# An antibody Fv against a BrnT family toxin

The target was a BrnT family toxin from Alphaproteobacteria, possibly a single domain of the full protein. Its site was a patch of β-strands bordered by helices and loops.

Target sequence: MIFEWDANKAQINLEKHGVSFELATLIFEDIDRITVKDTRHDYGEERNIILGQVVGRVLVVVTTERDTTQTIRIISARKANKREGRRYDDR

Starting Fv: VH: QVQLVQSGAEVKKPGASVKVSCKASGYTSEHAAFQWVRQAPGQGLEWMGEIFFDSRRPEYTENFKDRVTMTRDTSTSTVYMELSSLRSEDTAVYYCARDNSISIDGDNFDVWGQGTLVTVSS VL: DIQMTQSPSSLSASVGDRVTITCGASENIDNNLNWYQQKPGKAPKLLIYGASTLKDGVPSRFSGSGSGTDFTLTISSLQPEDFATYYCQNNYDVPITFGQGTKVEIK

Folding the sequences together gives this model.
Amino acid sequence: MIFEWDANKAQINLEKHGVSFELATLIFEDIDRITVKDTRHDYGEERNIILGQVVGRVLVVVTTERDTTQTIRIISARKANKREGRRYDDR
Amino acid sequence: QVQLVQSGAEVKKPGASVKVSCKASGYTSEHAAFQWVRQAPGQGLEWMGEIFFDSRRPEYTENFKDRVTMTRDTSTSTVYMELSSLRSEDTAVYYCARDNSISIDGDNFDVWGQGTLVTVSS
Amino acid sequence: DIQMTQSPSSLSASVGDRVTITCGASENIDNNLNWYQQKPGKAPKLLIYGASTLKDGVPSRFSGSGSGTDFTLTISSLQPEDFATYYCQNNYDVPITFGQGTKVEIK
């Protein structure tokens, strides 16, 4: 599994949310993660929203997937709120 | 593209029950939550509770937990809110709203039904 | 329960005015705050989510700021269609709670 991201977006995300994209990649080690398709708007490419645990914290990570290369592009990452954490716990 | 269509207005007597339906059309994630919010005449918004399309149990606010029941029918993409032991102060517009439960920047109520007026009078 | 307190409860303003509405949370909710607009007889409409992210289709004169416990909705140049009631909403934890609303009226 290969991860990529825009370095400027990663820095903005870290300043805004306190979550590095390096840390966010660990969400894929959670076999119990919940993945949903983002249906709010057409982004020109398919996006996934992932709710999962990273080092004892529940995160929300938004990704896209490159077709045949299994490359995962990280778009954003943040802490889950209490409602989202409860949804993960009740999975 | 998603729309929520609620059942029509109801007039009830004190002590009765009312069941309001909310039918979703268009794509709805199995992880979506449906919210019930009411608004008495001239008043603000009051959250009553939420129900999911998956197997999780509904959440109700303390004020309504003894009188409200929320149910779902996934085959018709419909959720229901039933309020029992009606009082005059339950006269309000009852809204359903959807959130995606898992979203980029947190949950938000991005689609609302048209509202259902419930009038409780003797 | 997280209480949301809006200020002011109402205001009068003219077309073109800059309008600021504040919302305070009783505890830290990070950026888990949404803003809604409601016109008489209509369902609420989402304007801003995540404290500062503008919903697609919402005019850029609307903006949101803040985090933690103090949040602000700003309308940079009020238009005739902006006369409505505005609500903030906690989406950090259940029970979901709304501010009491701010009615923006024509001066």

All structures and outcomes here were computed predictions, and no binding was measured experimentally. Binder residues are marked HC (heavy chain) or LC (light chain) and numbered sequentially along each chain, while unmarked residues belong to the target. Each candidate was made from the best design so far, the baseline, and compared with it.

## The rim of the interface

The first candidate carried HC Tyr27Arg, at a CDR-H1 tyrosine that only grazed Thr39. It scored level with the baseline. The arginine found no lasting partner, suggesting that this position contributed little.

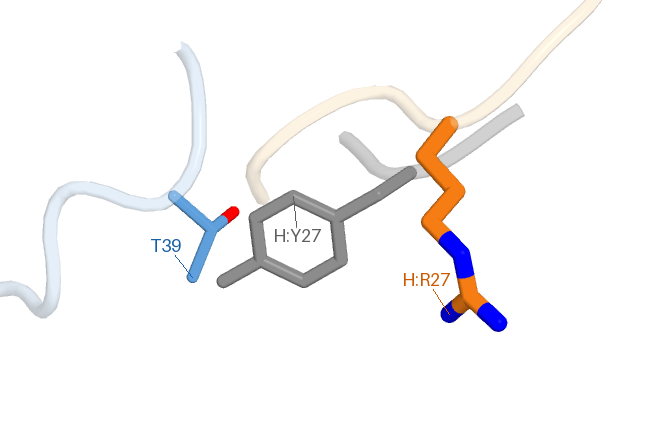
HC Tyr27Arg is shown near Thr39, with the old side chain gray, the new one orange and the target blue. Throughout, dashed lines are the polar contacts of just the one model drawn; only those that persist from model to model count as bonds in the text.

LC Asn32Tyr and LC Asp93Glu came together. The asparagine had hydrogen-bonded to Asn81, while the aspartate lay against Lys82 and formed a salt bridge with Arg86. The modelled interface held steady. The tyrosine hydrogen-bonded to Arg78 and the Lys79 backbone, and the glutamate paired with Lys82, apparently an even exchange of polar contacts.

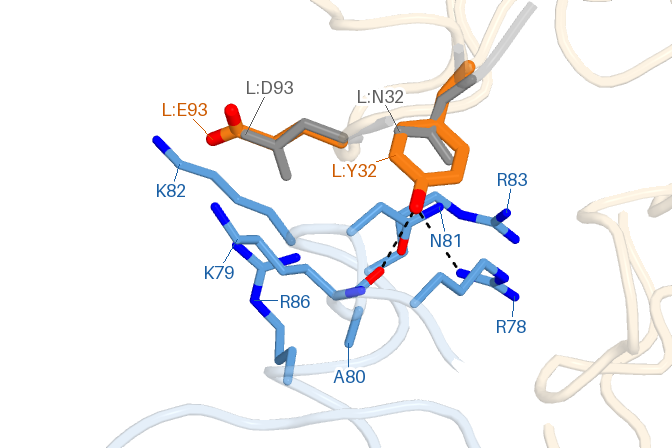
LC Asn32Tyr and LC Asp93Glu are shown with Arg78, Lys79, Asn81, Lys82 and Arg86.

HC Ser103Asn changed a CDR-H3 residue whose backbone bonded to Arg78, and LC Ser52Thr changed one that brushed Lys16. The pair made no appreciable difference. The threonine had no stable contact, and the backbone bond survived, as suits an interaction that needs no particular side chain.

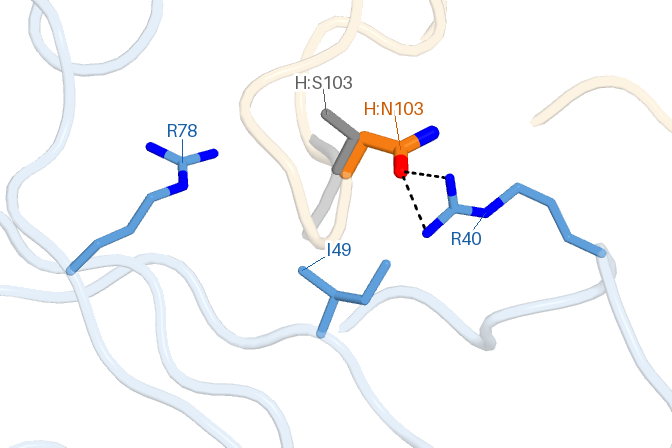
HC Ser103Asn is shown with Arg40, Ile49 and Arg78.

HC Tyr27Asn revisited the tyrosine near Thr39, alongside HC Glu59Gln at a CDR-H2 position without a regular partner. This candidate roughly matched the baseline, which remained the starting design. Neither new residue engaged the target.

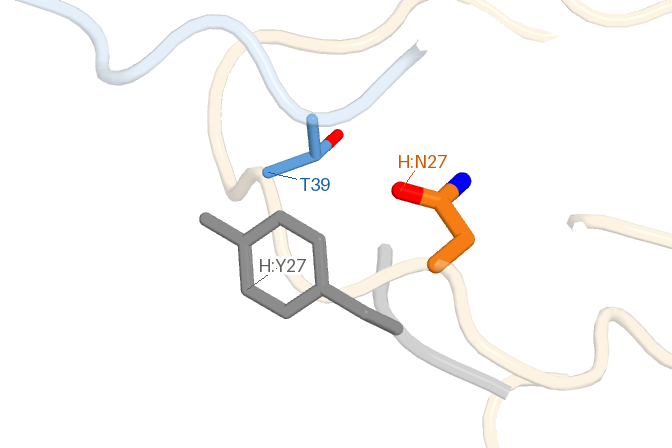
HC Tyr27Asn is shown near Thr39.

LC Asn31Tyr replaced a CDR-L1 residue that skimmed His17, and LC Lys55Glu replaced a CDR-L2 lysine with no settled contact. The modelled interface improved, and both mutations were kept. The tyrosine rested on Lys16, and the glutamate just reached Arg40. Added ring packing or a charge better suited to the arginine could have been responsible.

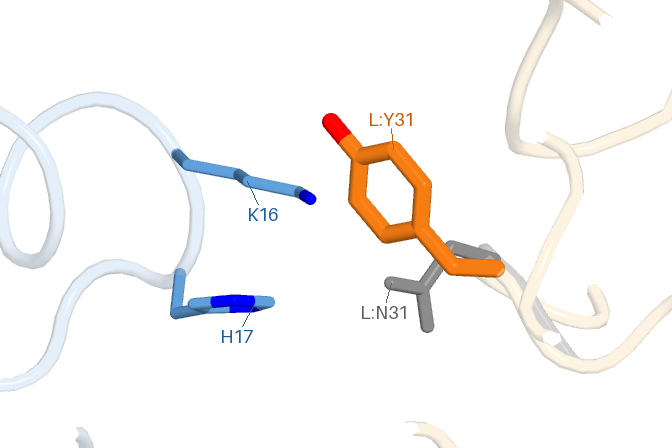
LC Asn31Tyr is shown with Lys16 and His17.

## CDR-H3, the strands and the adjoining helix

HC Ile104Glu put an acid where isoleucine had packed against Asp38, Ile49 and Val62, with its backbone bonded to Arg78. The candidate scored above the baseline and replaced it. Glutamate kept the Val62 and Arg78 contacts and added a salt bridge to Arg47 and a hydrogen bond to Ser76. These polar partners seemingly outweighed both the lost packing and the like charge of nearby Asp38.

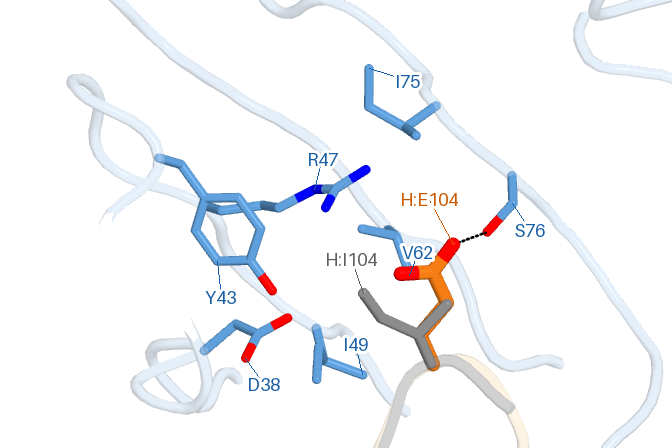
HC Ile104Glu is shown with Asp38, Arg47, Ile49, Val62 and Ser76.

HC Gly106Ala added a methyl group to a residue that lightly touched Arg78 and Glu84. The modelled interface deteriorated. Alanine made only glancing contacts, and Arg87 lost its salt bridges to HC Asp99 and HC Asp107 while pairing with HC Asp54. The loop may have depended on glycine's small size or backbone freedom.

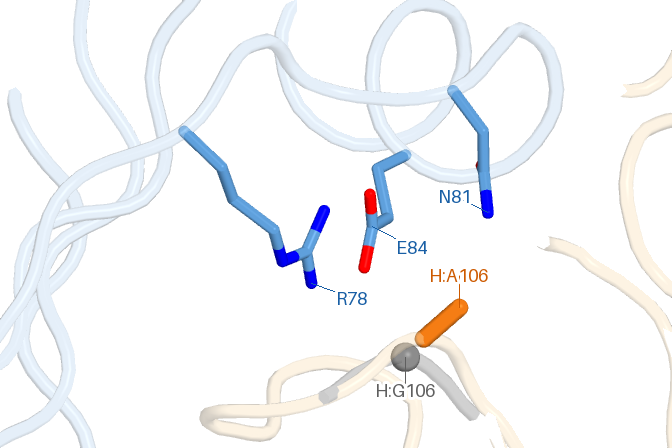
HC Gly106Ala is shown with Arg78, Asn81 and Glu84.

HC Ser101Asn altered a serine that lay against Arg87 and hydrogen-bonded to it. The result was on a par with the baseline. Asparagine merely brushed Glu84 and Arg87, so the serine's bonds were probably dispensable.

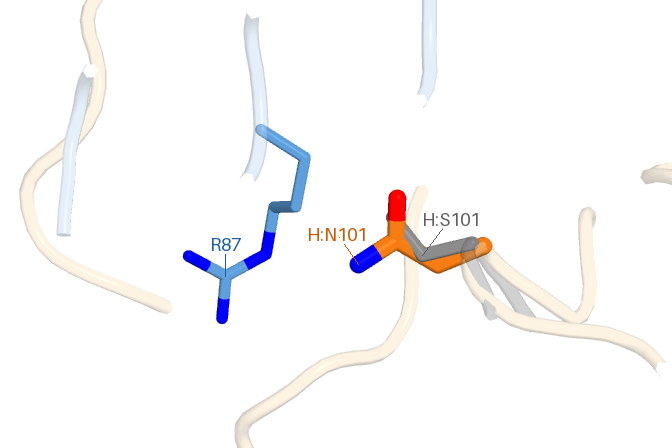
HC Ser101Asn is shown beside Arg87.

HC Ser101Gln changed the same serine, together with LC Asp93Trp at the aspartate that met Lys82 and Arg86. This candidate scored below the baseline. Glutamine made only faint contacts, and tryptophan lay across Lys82, Arg83 and Arg86 without a salt bridge. Arg87 also lost its bridges to CDR-H3. Since the serine had proved replaceable, removing the acid was a plausible cause, though neither mutation was tested alone.

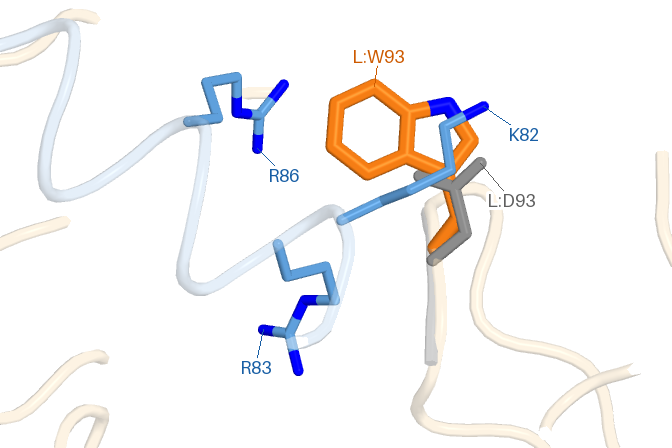
LC Asp93Trp is shown with Lys82, Arg83 and Arg86.

## The light-chain flank

LC Asp56Gln replaced a CDR-L2 aspartate that touched and hydrogen-bonded to His41. The modelled interface was about as good as before. Glutamine let go of the histidine, implying that this contact mattered little.

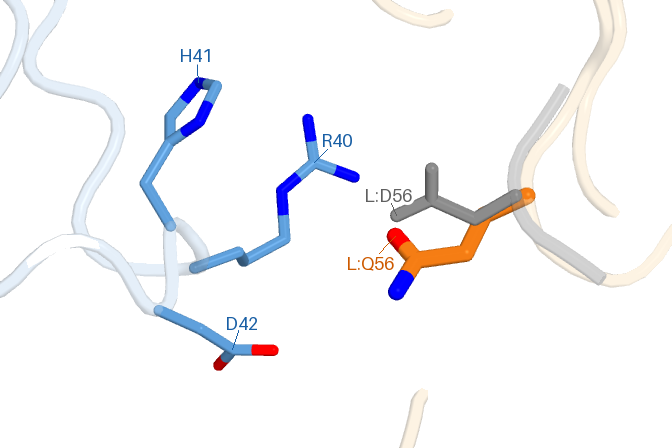
LC Asp56Gln is shown with Arg40, His41 and Asp42.

LC Tyr31Val exchanged the ring that by then rested on Lys16 and His17 for a short branched side chain. The modelled interface deteriorated. Valine made no lasting contact, and the original asparagine had hardly made any, so the tyrosine's reach and flat surface probably mattered.

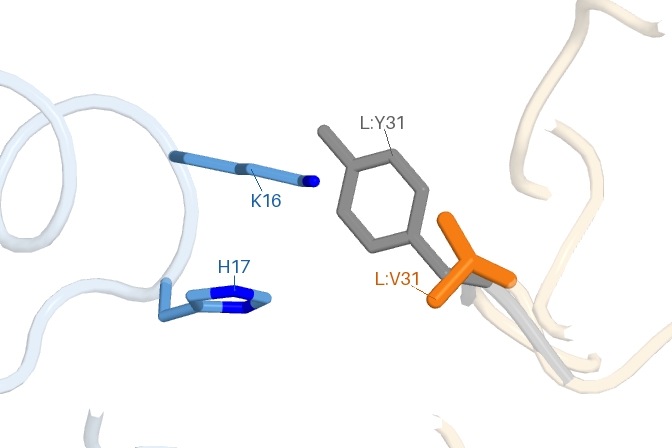
LC Tyr31Val is shown with Lys16 and His17.

## The third loops and their neighbours

HC Ser103Thr was combined with HC Asp107Glu. The serine's backbone had bonded to Arg78, and the aspartate had formed salt bridges with Arg83 and Arg87 while sitting close to Glu84. The pair scored above the baseline and was carried forward. Threonine kept the backbone bond. Glutamate gave up the bridges, hydrogen-bonded to Asn81 and lay against Arg83 and the like-charged Glu84. These contacts did not readily explain the gain.

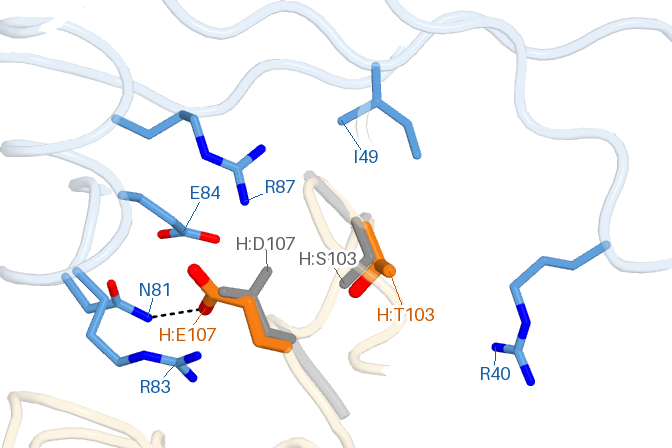
HC Ser103Thr and HC Asp107Glu are shown with Ile49, Asn81, Arg83, Glu84 and Arg87.

HC Thr103Ser restored serine at the backbone contact with Arg78, while LC Asp93Arg reversed the charge beside Lys82 and Arg86. Together they scored below the baseline. The backbone bond persisted, and the new arginine still touched Lys82 but could not pair with Arg86. A positive charge probably suited this basic helix poorly, although losing the threonine may also have counted.

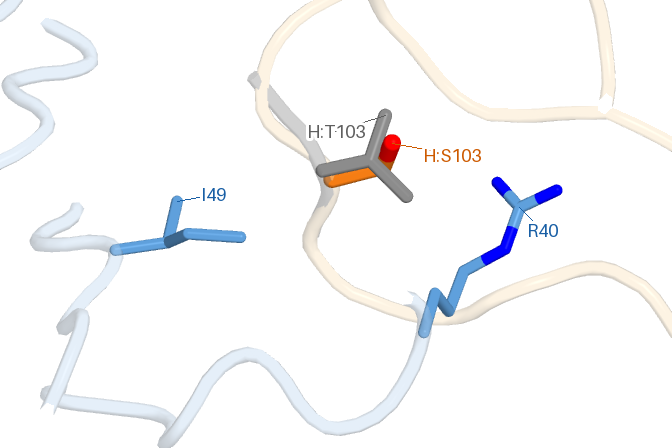
HC Thr103Ser is shown with Arg40 and Ile49.

HC His31Asn replaced a CDR-H1 histidine lying on Val36, and HC Asn108Phe replaced a residue that scarcely reached Arg40. The modelled interface improved, making this the new baseline. The asparagine hydrogen-bonded to Arg87, and the phenylalanine packed against Arg40, as aromatic rings often do with arginine. HC Ile102 also traded Val36 for Leu51. Either mutation, or both, could have supplied the benefit.

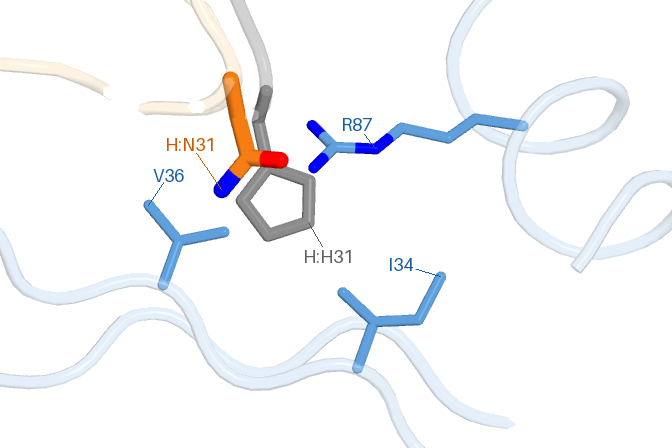
HC His31Asn is shown with Ile34, Val36 and Arg87.

HC Glu104Thr shortened and neutralized the side chain that engaged Arg47, Val62 and Ser76. The candidate scored below the baseline. Threonine retained only the Val62 packing and the backbone bond to Arg78. With isoleucine and threonine both behind glutamate, an acid able to reach Arg47 and Ser76 was the likely advantage.

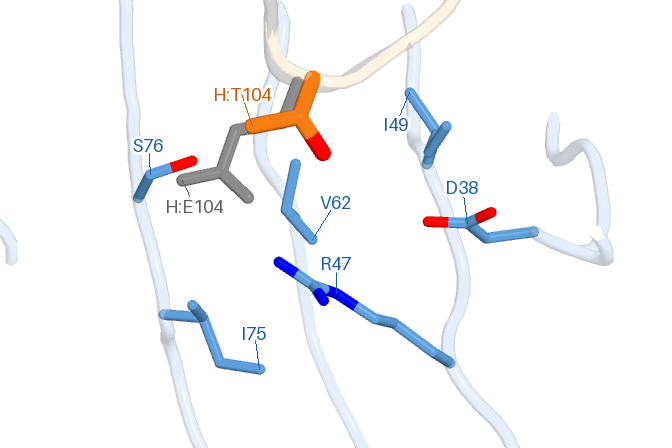
HC Glu104Thr is shown with Arg47, Val62 and Ser76.

HC Thr28Asp, at a position with no consistent contact, accompanied HC Asp110Arg, at an aspartate on the fringe of Arg40. Here the modelled interface deteriorated. The new aspartate found no partner, while the arginine brought a like charge close to Arg40, which lost its packing with HC Phe108 and a salt bridge with LC Glu55. Repulsion was the likeliest explanation, though it was not isolated.

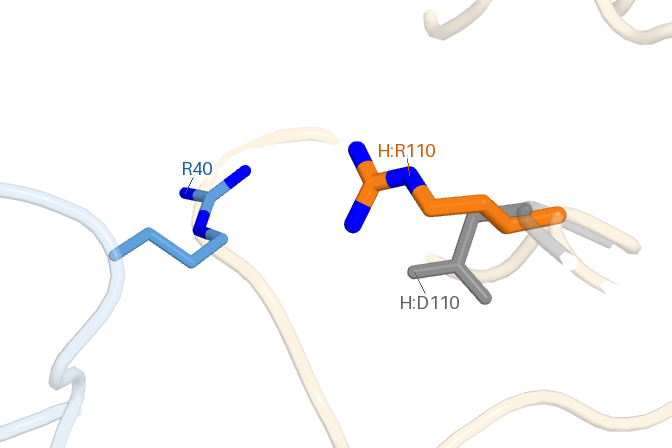
HC Asp110Arg is shown beside Arg40.

In CDR-L3, LC Asn91Ser changed a residue that grazed Asn81 and Arg83, and LC Ile96Leu changed one that leaned on Arg83. The candidate scored about even with the baseline and was not adopted. Both replacements reproduced the old contacts, and a new salt bridge from HC Glu107 to Arg83 brought no evident benefit.

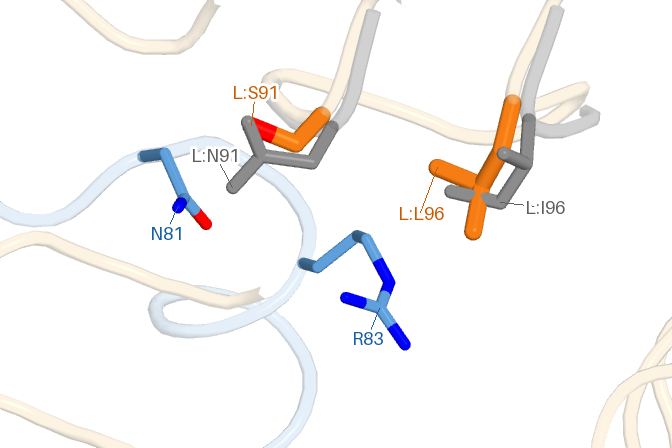
LC Asn91Ser and LC Ile96Leu are shown with Asn81 and Arg83.

HC Arg56Gly removed a side chain that lay against Arg87 despite their like charges, while HC Phe108Tyr added a hydroxyl to the ring on Arg40. The combination scored below the baseline. Glycine had no steady partner, and tyrosine hydrogen-bonded to Arg40 instead of packing against it. Lost packing at either position might account for the decline.

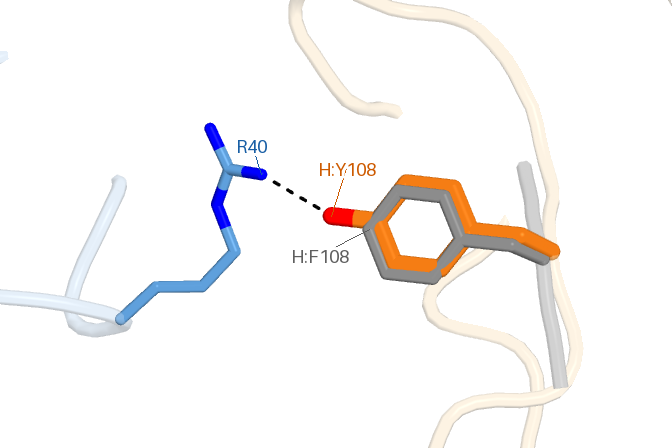
HC Phe108Tyr is shown beside Arg40.

## The interface as a whole

The best design carried HC His31Asn, HC Ser103Thr, HC Ile104Glu, HC Asp107Glu, HC Asn108Phe, LC Asn31Tyr and LC Lys55Glu. It scored far above the starting Fv, and its interface was predicted with confidence.

Final Fv: VH: QVQLVQSGAEVKKPGASVKVSCKASGYTSENAAFQWVRQAPGQGLEWMGEIFFDSRRPEYTENFKDRVTMTRDTSTSTVYMELSSLRSEDTAVYYCARDNSITEDGEFFDVWGQGTLVTVSS VL: DIQMTQSPSSLSASVGDRVTITCGASENIDYNLNWYQQKPGKAPKLLIYGASTLEDGVPSRFSGSGSGTDFTLTISSLQPEDFATYYCQNNYDVPITFGQGTKVEIK

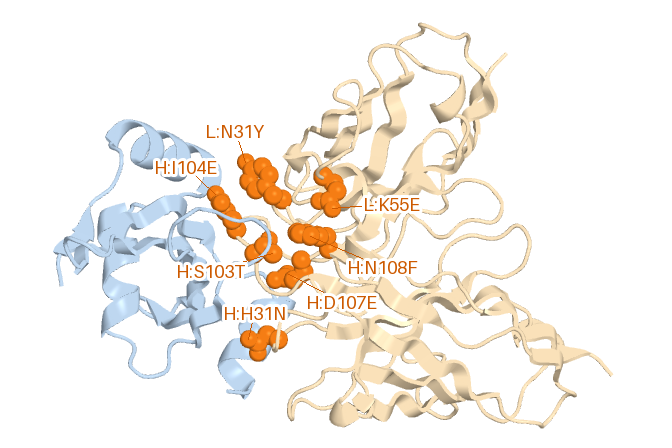
The final complex is shown with the target pale blue, the binder pale orange and the mutated side chains as orange spheres.

The predictions favored acids and aromatic rings placed against this target's basic residues. The clearest preferences, each supported by single mutations, were glutamate at HC 104 for Arg47 and Ser76, tyrosine at LC 31 for Lys16 and His17, and glycine at HC 106. Paired mutations pointed less firmly to phenylalanine at HC 108 and glutamate at LC 55 around Arg40, an acid at LC 93, and HC Asn31, HC Thr103 and HC Glu107.

Other contacts in the modelled interface were never varied. HC Ile102 covered the hydrophobic Ile49, Leu51 and Val60, HC Glu50 and HC Asp99 paired with Arg83, and LC Tyr92 bonded backbone to backbone with Lys82 and Arg83.

The predictions disfavored candidates that placed arginine near Arg40 or Lys82, removed the acid at HC 104 or LC 93, shortened LC Tyr31 or enlarged HC Gly106. They also disfavored giving up the packing of HC Arg56 and HC Phe108 together.